Sequence variants of a nanobody against a Chloroflexota Smr domain-containing protein

The surface covered by the nanobody comprised two helical stretches of an Smr domain-containing protein from Chloroflexota, the loop following the second, and the C-terminal tail. All structures were computed, and the effect of each mutation was inferred from how the predicted interface scored, with nothing measured.

Target sequence: MYDNGRGQADELRLRHLTVDEALPLLDRFLHDAYVDGLTHARIIHGKGTGTLRETVRRELKKHPLVKSFRPGQNREGGEGVTVVEFTES

Starting nanobody: QVQLVESGGGLVQPGGSLRLSCVASGFDDSGYFSPVSGWFRQAPGKEREGLSRIIDIRGPKTSYSDSVKGRFTISRDNAKNTVYLQMNSLKPEDTAVYYCARSRGLPLFDESYWYWGQGTQVTVSS

Co-folded model of the target and the binder:
């Protein structure tokens, strides 16, 4: 019996969530990932209408733990993914 | 019980400097998340603009809007429970009411859940 209800430690899946559901998870994830010492993380938000993607990127732009972010490359999931680089300690 | 009090605003000439202070009292910082503190401003007829944020995780981490990066510096004195905004090279377009704010919990980025000060006027004019 597997307990695979969790994603990978460096990955947050937000697909199909509303903005109100996604933002609390994003806050928690960014904090925990940084505390755990990750240098990069992947946010999977999907393409959809672009609303969730734009909201996530807007929050990342003003996040004090985020150094930079970019869209995923093809092997990383493309425009449905944002790759985050955290600030140094 | 919870309170944020801004000070340090006033009238200054272009090119001048001001240091804003925000003293916090009554906050319980024993939770699972580090609070985010920030400075915002609102000029007449404009929407409120986020200027800078600070969070303390293994030391202070800061961010700045493009409009103030390089001219403004946010800092924190934990012993005084005070957050500062050092504003240098002030311009007339920096004229606004300046607010400090502090997150109350999750979500940290939803500013509607933050505590807000009353604001302090900054006027940059010759």

Residues are numbered sequentially along each chain, without an antibody numbering scheme. In the starting model, CDR1 lay against target Arg28 and His31, CDR2 covered target Tyr34, Pro64 and Leu65, and CDR3 ran along target Asp27. Each mutant was made from and compared with the parent sequence, meaning the best design up to that point.

Arg58Tyr, in CDR2, scored far below the parent sequence. The arginine had rested on target Tyr34 and hydrogen-bonded to the backbone of Tyr34 and Val35, whereas the mutant could not be placed reliably. A single tyrosine hydroxyl was probably a poor substitute for arginine's several donors.

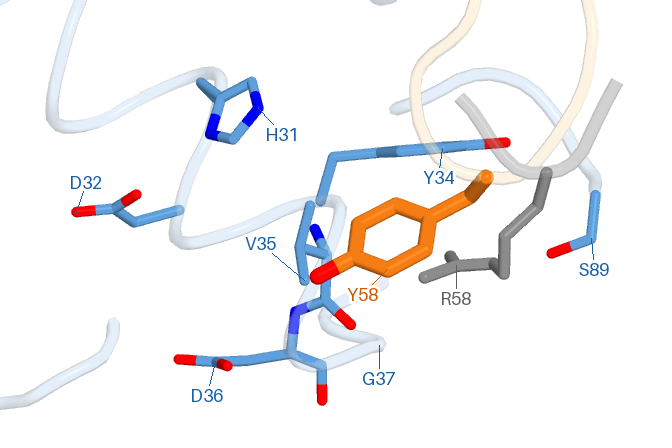
Arg58Tyr overlaid on the parent pose, with the old side chain in gray, the new one in orange and target residues, including Tyr34 and Val35, in blue. The close-ups each come from a single predicted structure, whose polar contacts are dashed; the text goes by what most predictions agree on, which may be fewer bonds.

The CDR3 mutant Phe109Pro underperformed severely in silico. Phe109 had contacted target Asp27, Leu30, Glu59 and His63 and formed a backbone hydrogen bond to Asp27, but the mutant's position was uncertain. Proline lacks both the aromatic ring and a backbone NH, and either loss could have mattered.

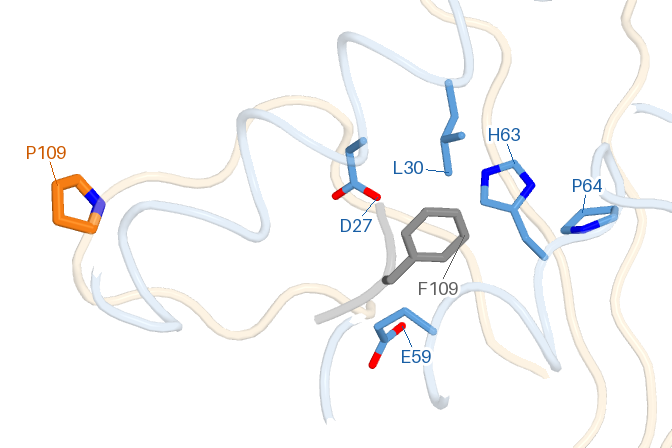
Phe109Pro overlaid on the parent pose near target Asp27, Leu30 and His63.

Phe109Gly also scored far lower and gave no dependable complex. Glycine retains the backbone NH, so that group alone appeared insufficient without the ring's packing, although added loop flexibility may have contributed.

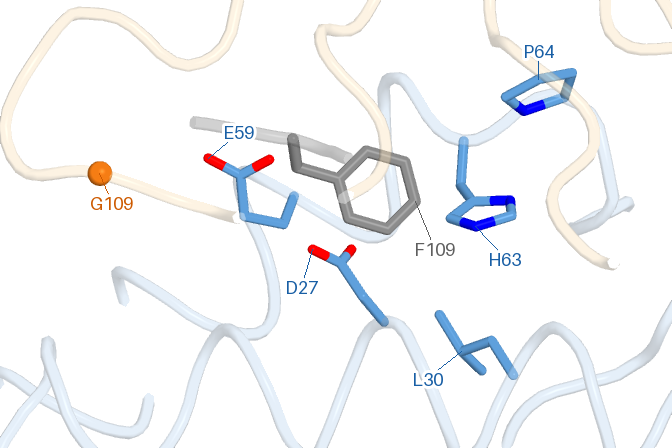
Phe109Gly overlaid on the parent pose near target Asp27, Glu59 and His63.

At the neighboring CDR3 position, Leu108Ile fell far below the parent sequence. Leu108 had lain against target Asp27 and hydrogen-bonded to it through the main chain; the mutant's contacts could not be assigned. Isoleucine branches closer to the backbone, which may have disfavored the loop shape needed for that bond.

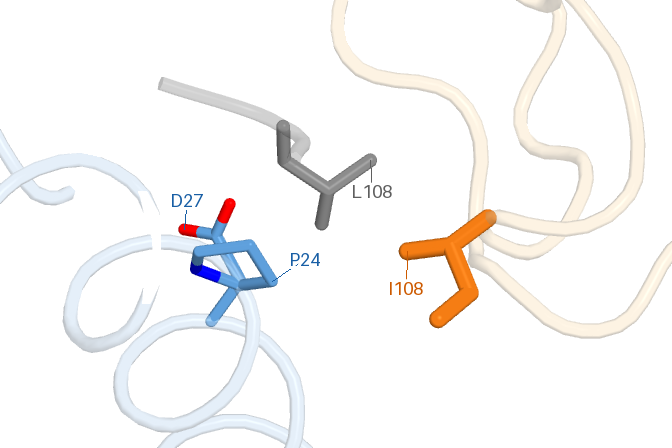
Leu108Ile superimposed on the parent pose beside target Pro24 and Asp27.

Lys61Phe, in CDR2, underperformed by a wide margin in silico. The lysine had hydrogen-bonded to target Tyr34 and stretched across Tyr34, Pro64, Leu65 and Ser89. No trustworthy arrangement emerged with phenylalanine, whose rigid ring offers no donor and perhaps could not follow the same path.

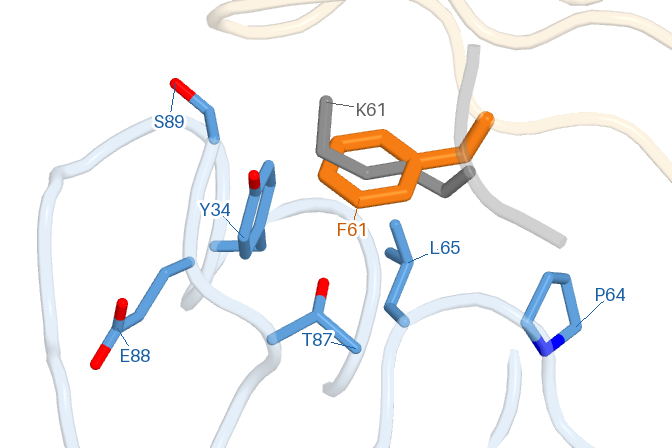
Lys61Phe with target Tyr34, Pro64, Leu65 and Ser89.

Phe33Tyr, in CDR1, scored far above the parent sequence and was carried forward. Phenylalanine had touched target Arg28 and His31; tyrosine kept the His31 contact and gained a hydrogen bond to target Asp32. A hydroxyl suited to this acidic neighbor plausibly explained the gain, which came even though binder Lys61 lost its hydrogen bond to target Tyr34 and binder Pro107 left target Pro24.

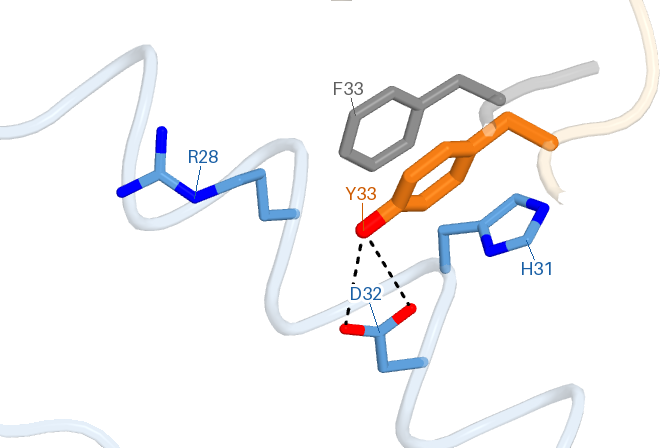
Phe33Tyr with target Arg28, His31 and Asp32.

On this background, the CDR2 mutation Ile57Trp scored much lower. Isoleucine had occupied a hydrophobic patch formed by target Tyr34, Val35 and Leu65. The mutant had no well-defined placement, suggesting that the indole was too bulky there.

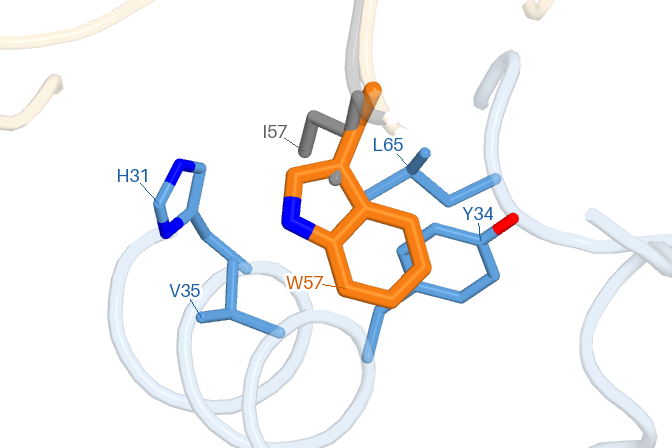
Ile57Trp overlaid on the parent pose against target Tyr34, Val35 and Leu65.

Tyr32Asn, in CDR1, outperformed the parent sequence in silico and was retained alongside Phe33Tyr. In the parent model, Tyr32 had contacted target His31 and hydrogen-bonded to target Asp32, while asparagine made no persistent contact. The contacts did not explain the gain, though a smaller residue may have eased crowding beside binder Tyr33.

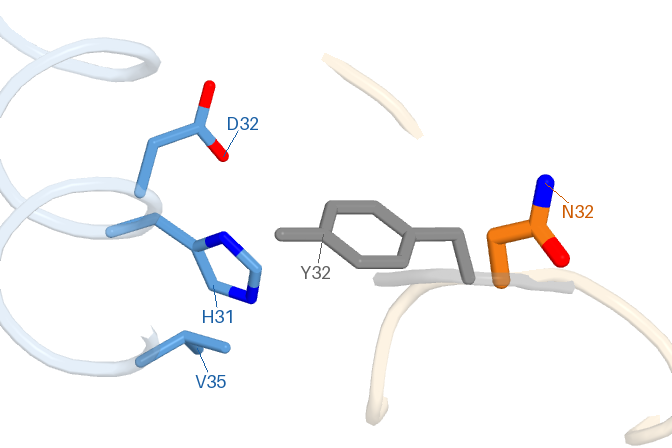
Tyr32Asn with target His31, Asp32 and Val35.

Arg58Tyr, repeated with both CDR1 mutations present, again scored far below the parent sequence. Arginine had still been bonded to the backbone of target Tyr34 and Val35, and the mutant again lacked a reliable orientation. The altered CDR1 apparently did not make this CDR2 anchor dispensable.

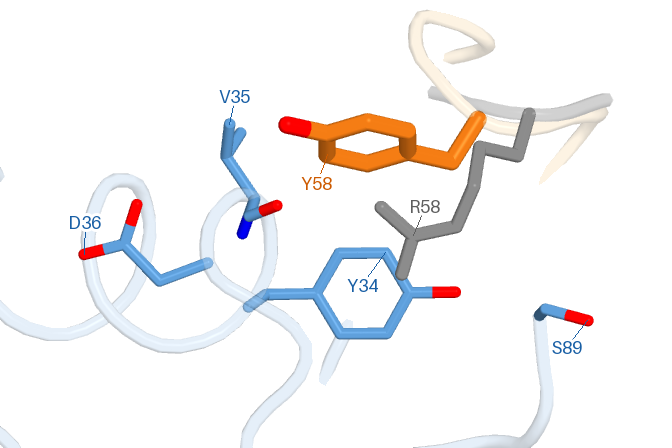
Arg58Tyr overlaid on the parent pose near target Tyr34, Val35 and Asp36.

With Pro107Leu in CDR3, the design underperformed heavily in silico. Proline had touched target Asp27, and leucine reached both Asp27 and His63, but binder Leu108 and Phe109 lost their backbone hydrogen bonds to Asp27. Proline's constrained ring had probably held the loop in position for those bonds.

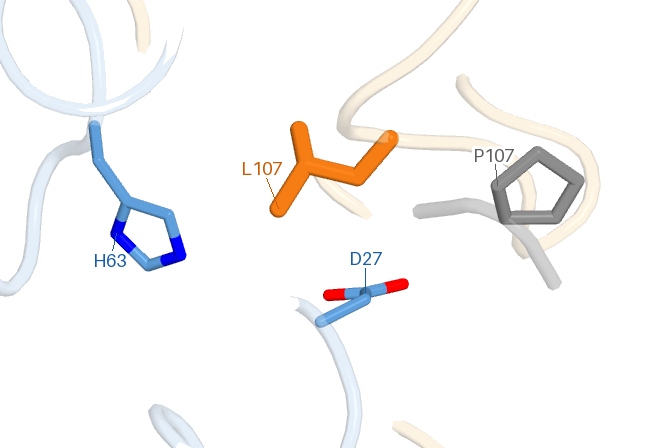
Pro107Leu near target Asp27 and His63, with the parent binder overlaid on the mutant pose.

Ile57Phe scored far beneath the parent sequence. The CDR2 contacts with target Tyr34, Val35 and Leu65 gave way to an uncertain complex. Hydrophobicity alone seemed inadequate, with a flat ring presumably fitting less well than a compact, branched chain.

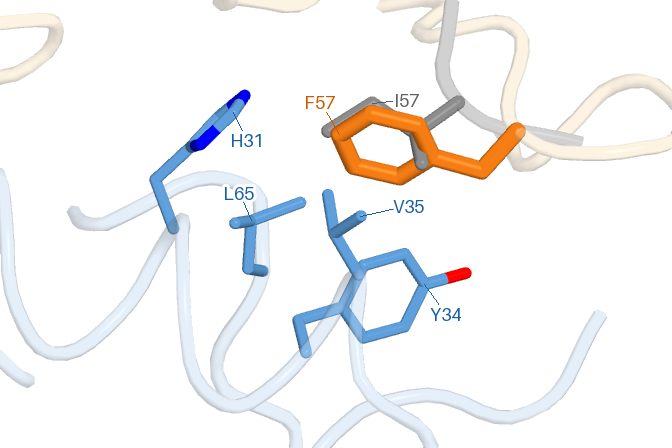
Ile57Phe with target Tyr34, Val35 and Leu65.

In CDR3, Phe109Arg greatly underperformed in silico. The phenylalanine by then lay against target Asp27, His63 and Pro64, and no credible placement was found for the mutant. Although arginine might have paired with Asp27, its charge apparently could not compensate for the missing ring.

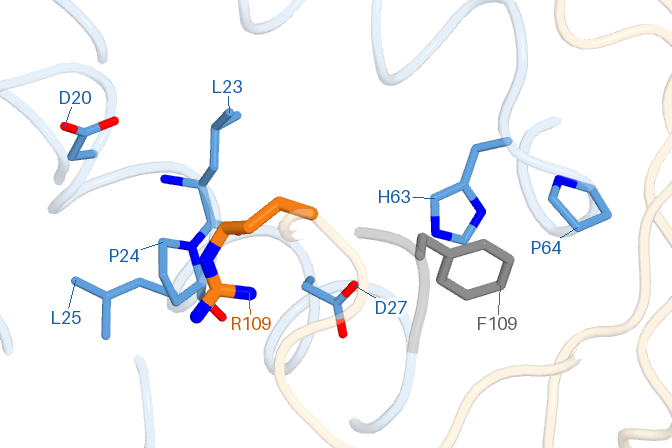
Phe109Arg superimposed on the parent pose near target Asp27, His63 and Pro64.

The adjacent mutation Asp110Asn scored far below the parent sequence. Asp110 had only grazed target Asp27, yet the mutant could not be positioned with confidence. Direct contacts did not account for this; the carboxylate may have supported the conformation of CDR3.

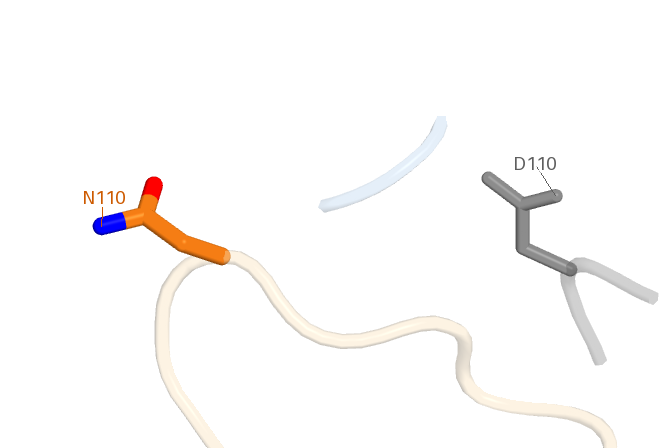
Asp110Asn overlaid on the parent pose, with no target residue close enough to be drawn.

Lys61Tyr, in CDR2, scored much lower than the parent sequence. Lysine had spanned target Tyr34, Pro64, Leu65, Thr87 and Ser89, whereas tyrosine left the binding mode unresolved. As with phenylalanine, a ring seemed ill suited here, even with a hydroxyl.

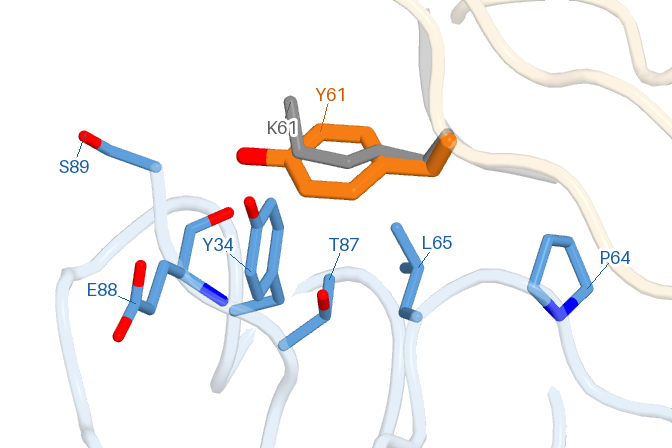
Lys61Tyr overlaid on the parent pose among target Tyr34, Pro64, Thr87 and Ser89.

Lys61Arg underperformed in silico, plainly but less severely than the aromatic replacements. Arginine kept lysine's contacts except target Thr87 and added hydrogen bonds to target Tyr34 and the backbone of Glu88. A flexible cation thus seemed better tolerated than a ring, but the extra bonds brought no net benefit, perhaps because the slimmer lysine fitted better.

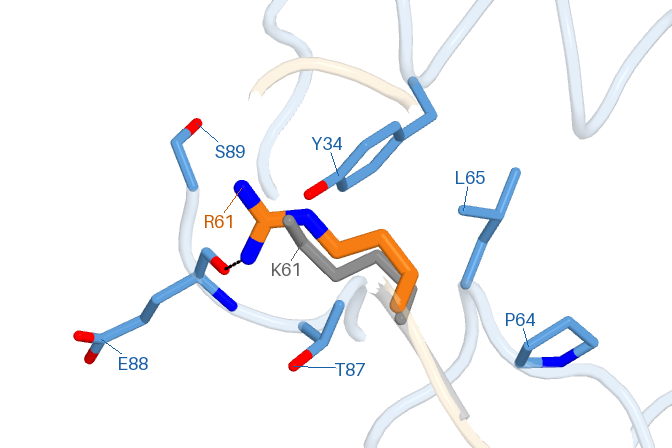
Lys61Arg with target Tyr34, Thr87, Glu88 and Ser89.

Ile57Gly scored far below the parent sequence. It removed the CDR2 side chain that had covered target Tyr34, Val35 and Leu65, and no reliable complex was obtained. Together with the aromatic mutants, this suggested a patch that needed filling by a side chain of limited size.

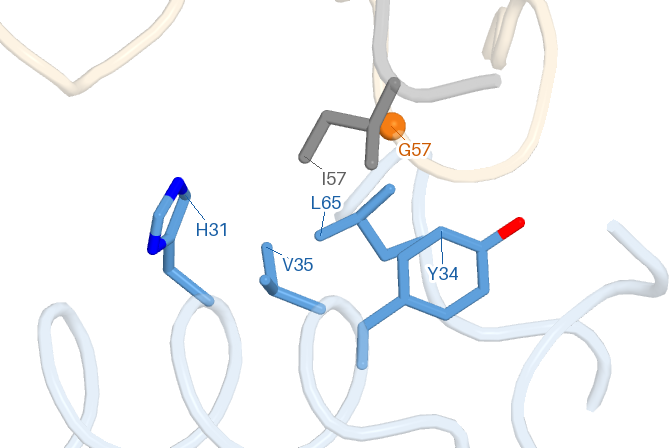
Ile57Gly overlaid on the parent pose beside target Tyr34, Val35 and Leu65.

The best design overall was Tyr32Asn + Phe33Tyr, which scored far above the starting nanobody and had a confidently predicted interface. In its model, Tyr33 still lay against target His31, although the hydrogen bond to target Asp32 was no longer evident. Binder Asp66, in the framework, formed a salt bridge with target Lys61.

Final nanobody: QVQLVESGGGLVQPGGSLRLSCVASGFDDSGNYSPVSGWFRQAPGKEREGLSRIIDIRGPKTSYSDSVKGRFTISRDNAKNTVYLQMNSLKPEDTAVYYCARSRGLPLFDESYWYWGQGTQVTVSS

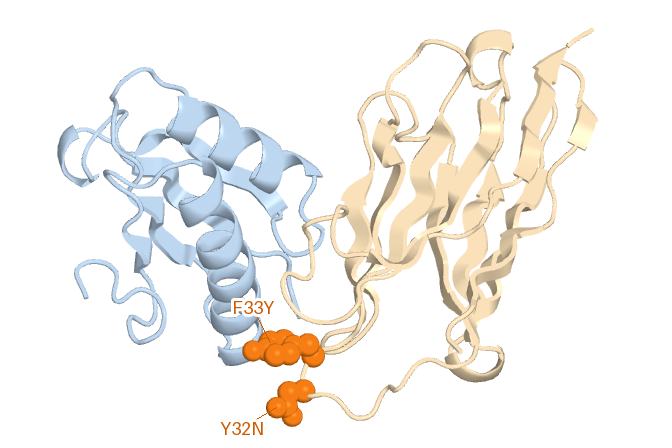
The final complex, with the target in pale blue, the binder in pale orange and the side chains of binder Asn32 and Tyr33 as orange spheres.

Overall, the predictions favored a binder that engaged this target through all three CDRs. In CDR1 they preferred tyrosine at 33, against target His31, and the smaller asparagine over tyrosine at 32. In CDR2 they favored compact, branched Ile57 on the target's Tyr34, Val35 and Leu65 patch, Arg58 as a donor to the adjoining target backbone, and slender Lys61 reaching toward the target's tail. In CDR3 they favored aromatic Phe109 and the backbone hydrogen bonds from positions 108 and 109 to target Asp27, with Pro107, Leu108 and Asp110 intact. They disfavored aromatic rings at binder positions 57, 58 and 61, removal of the side chain at 57 or 109, and even conservative changes at 108 and 110.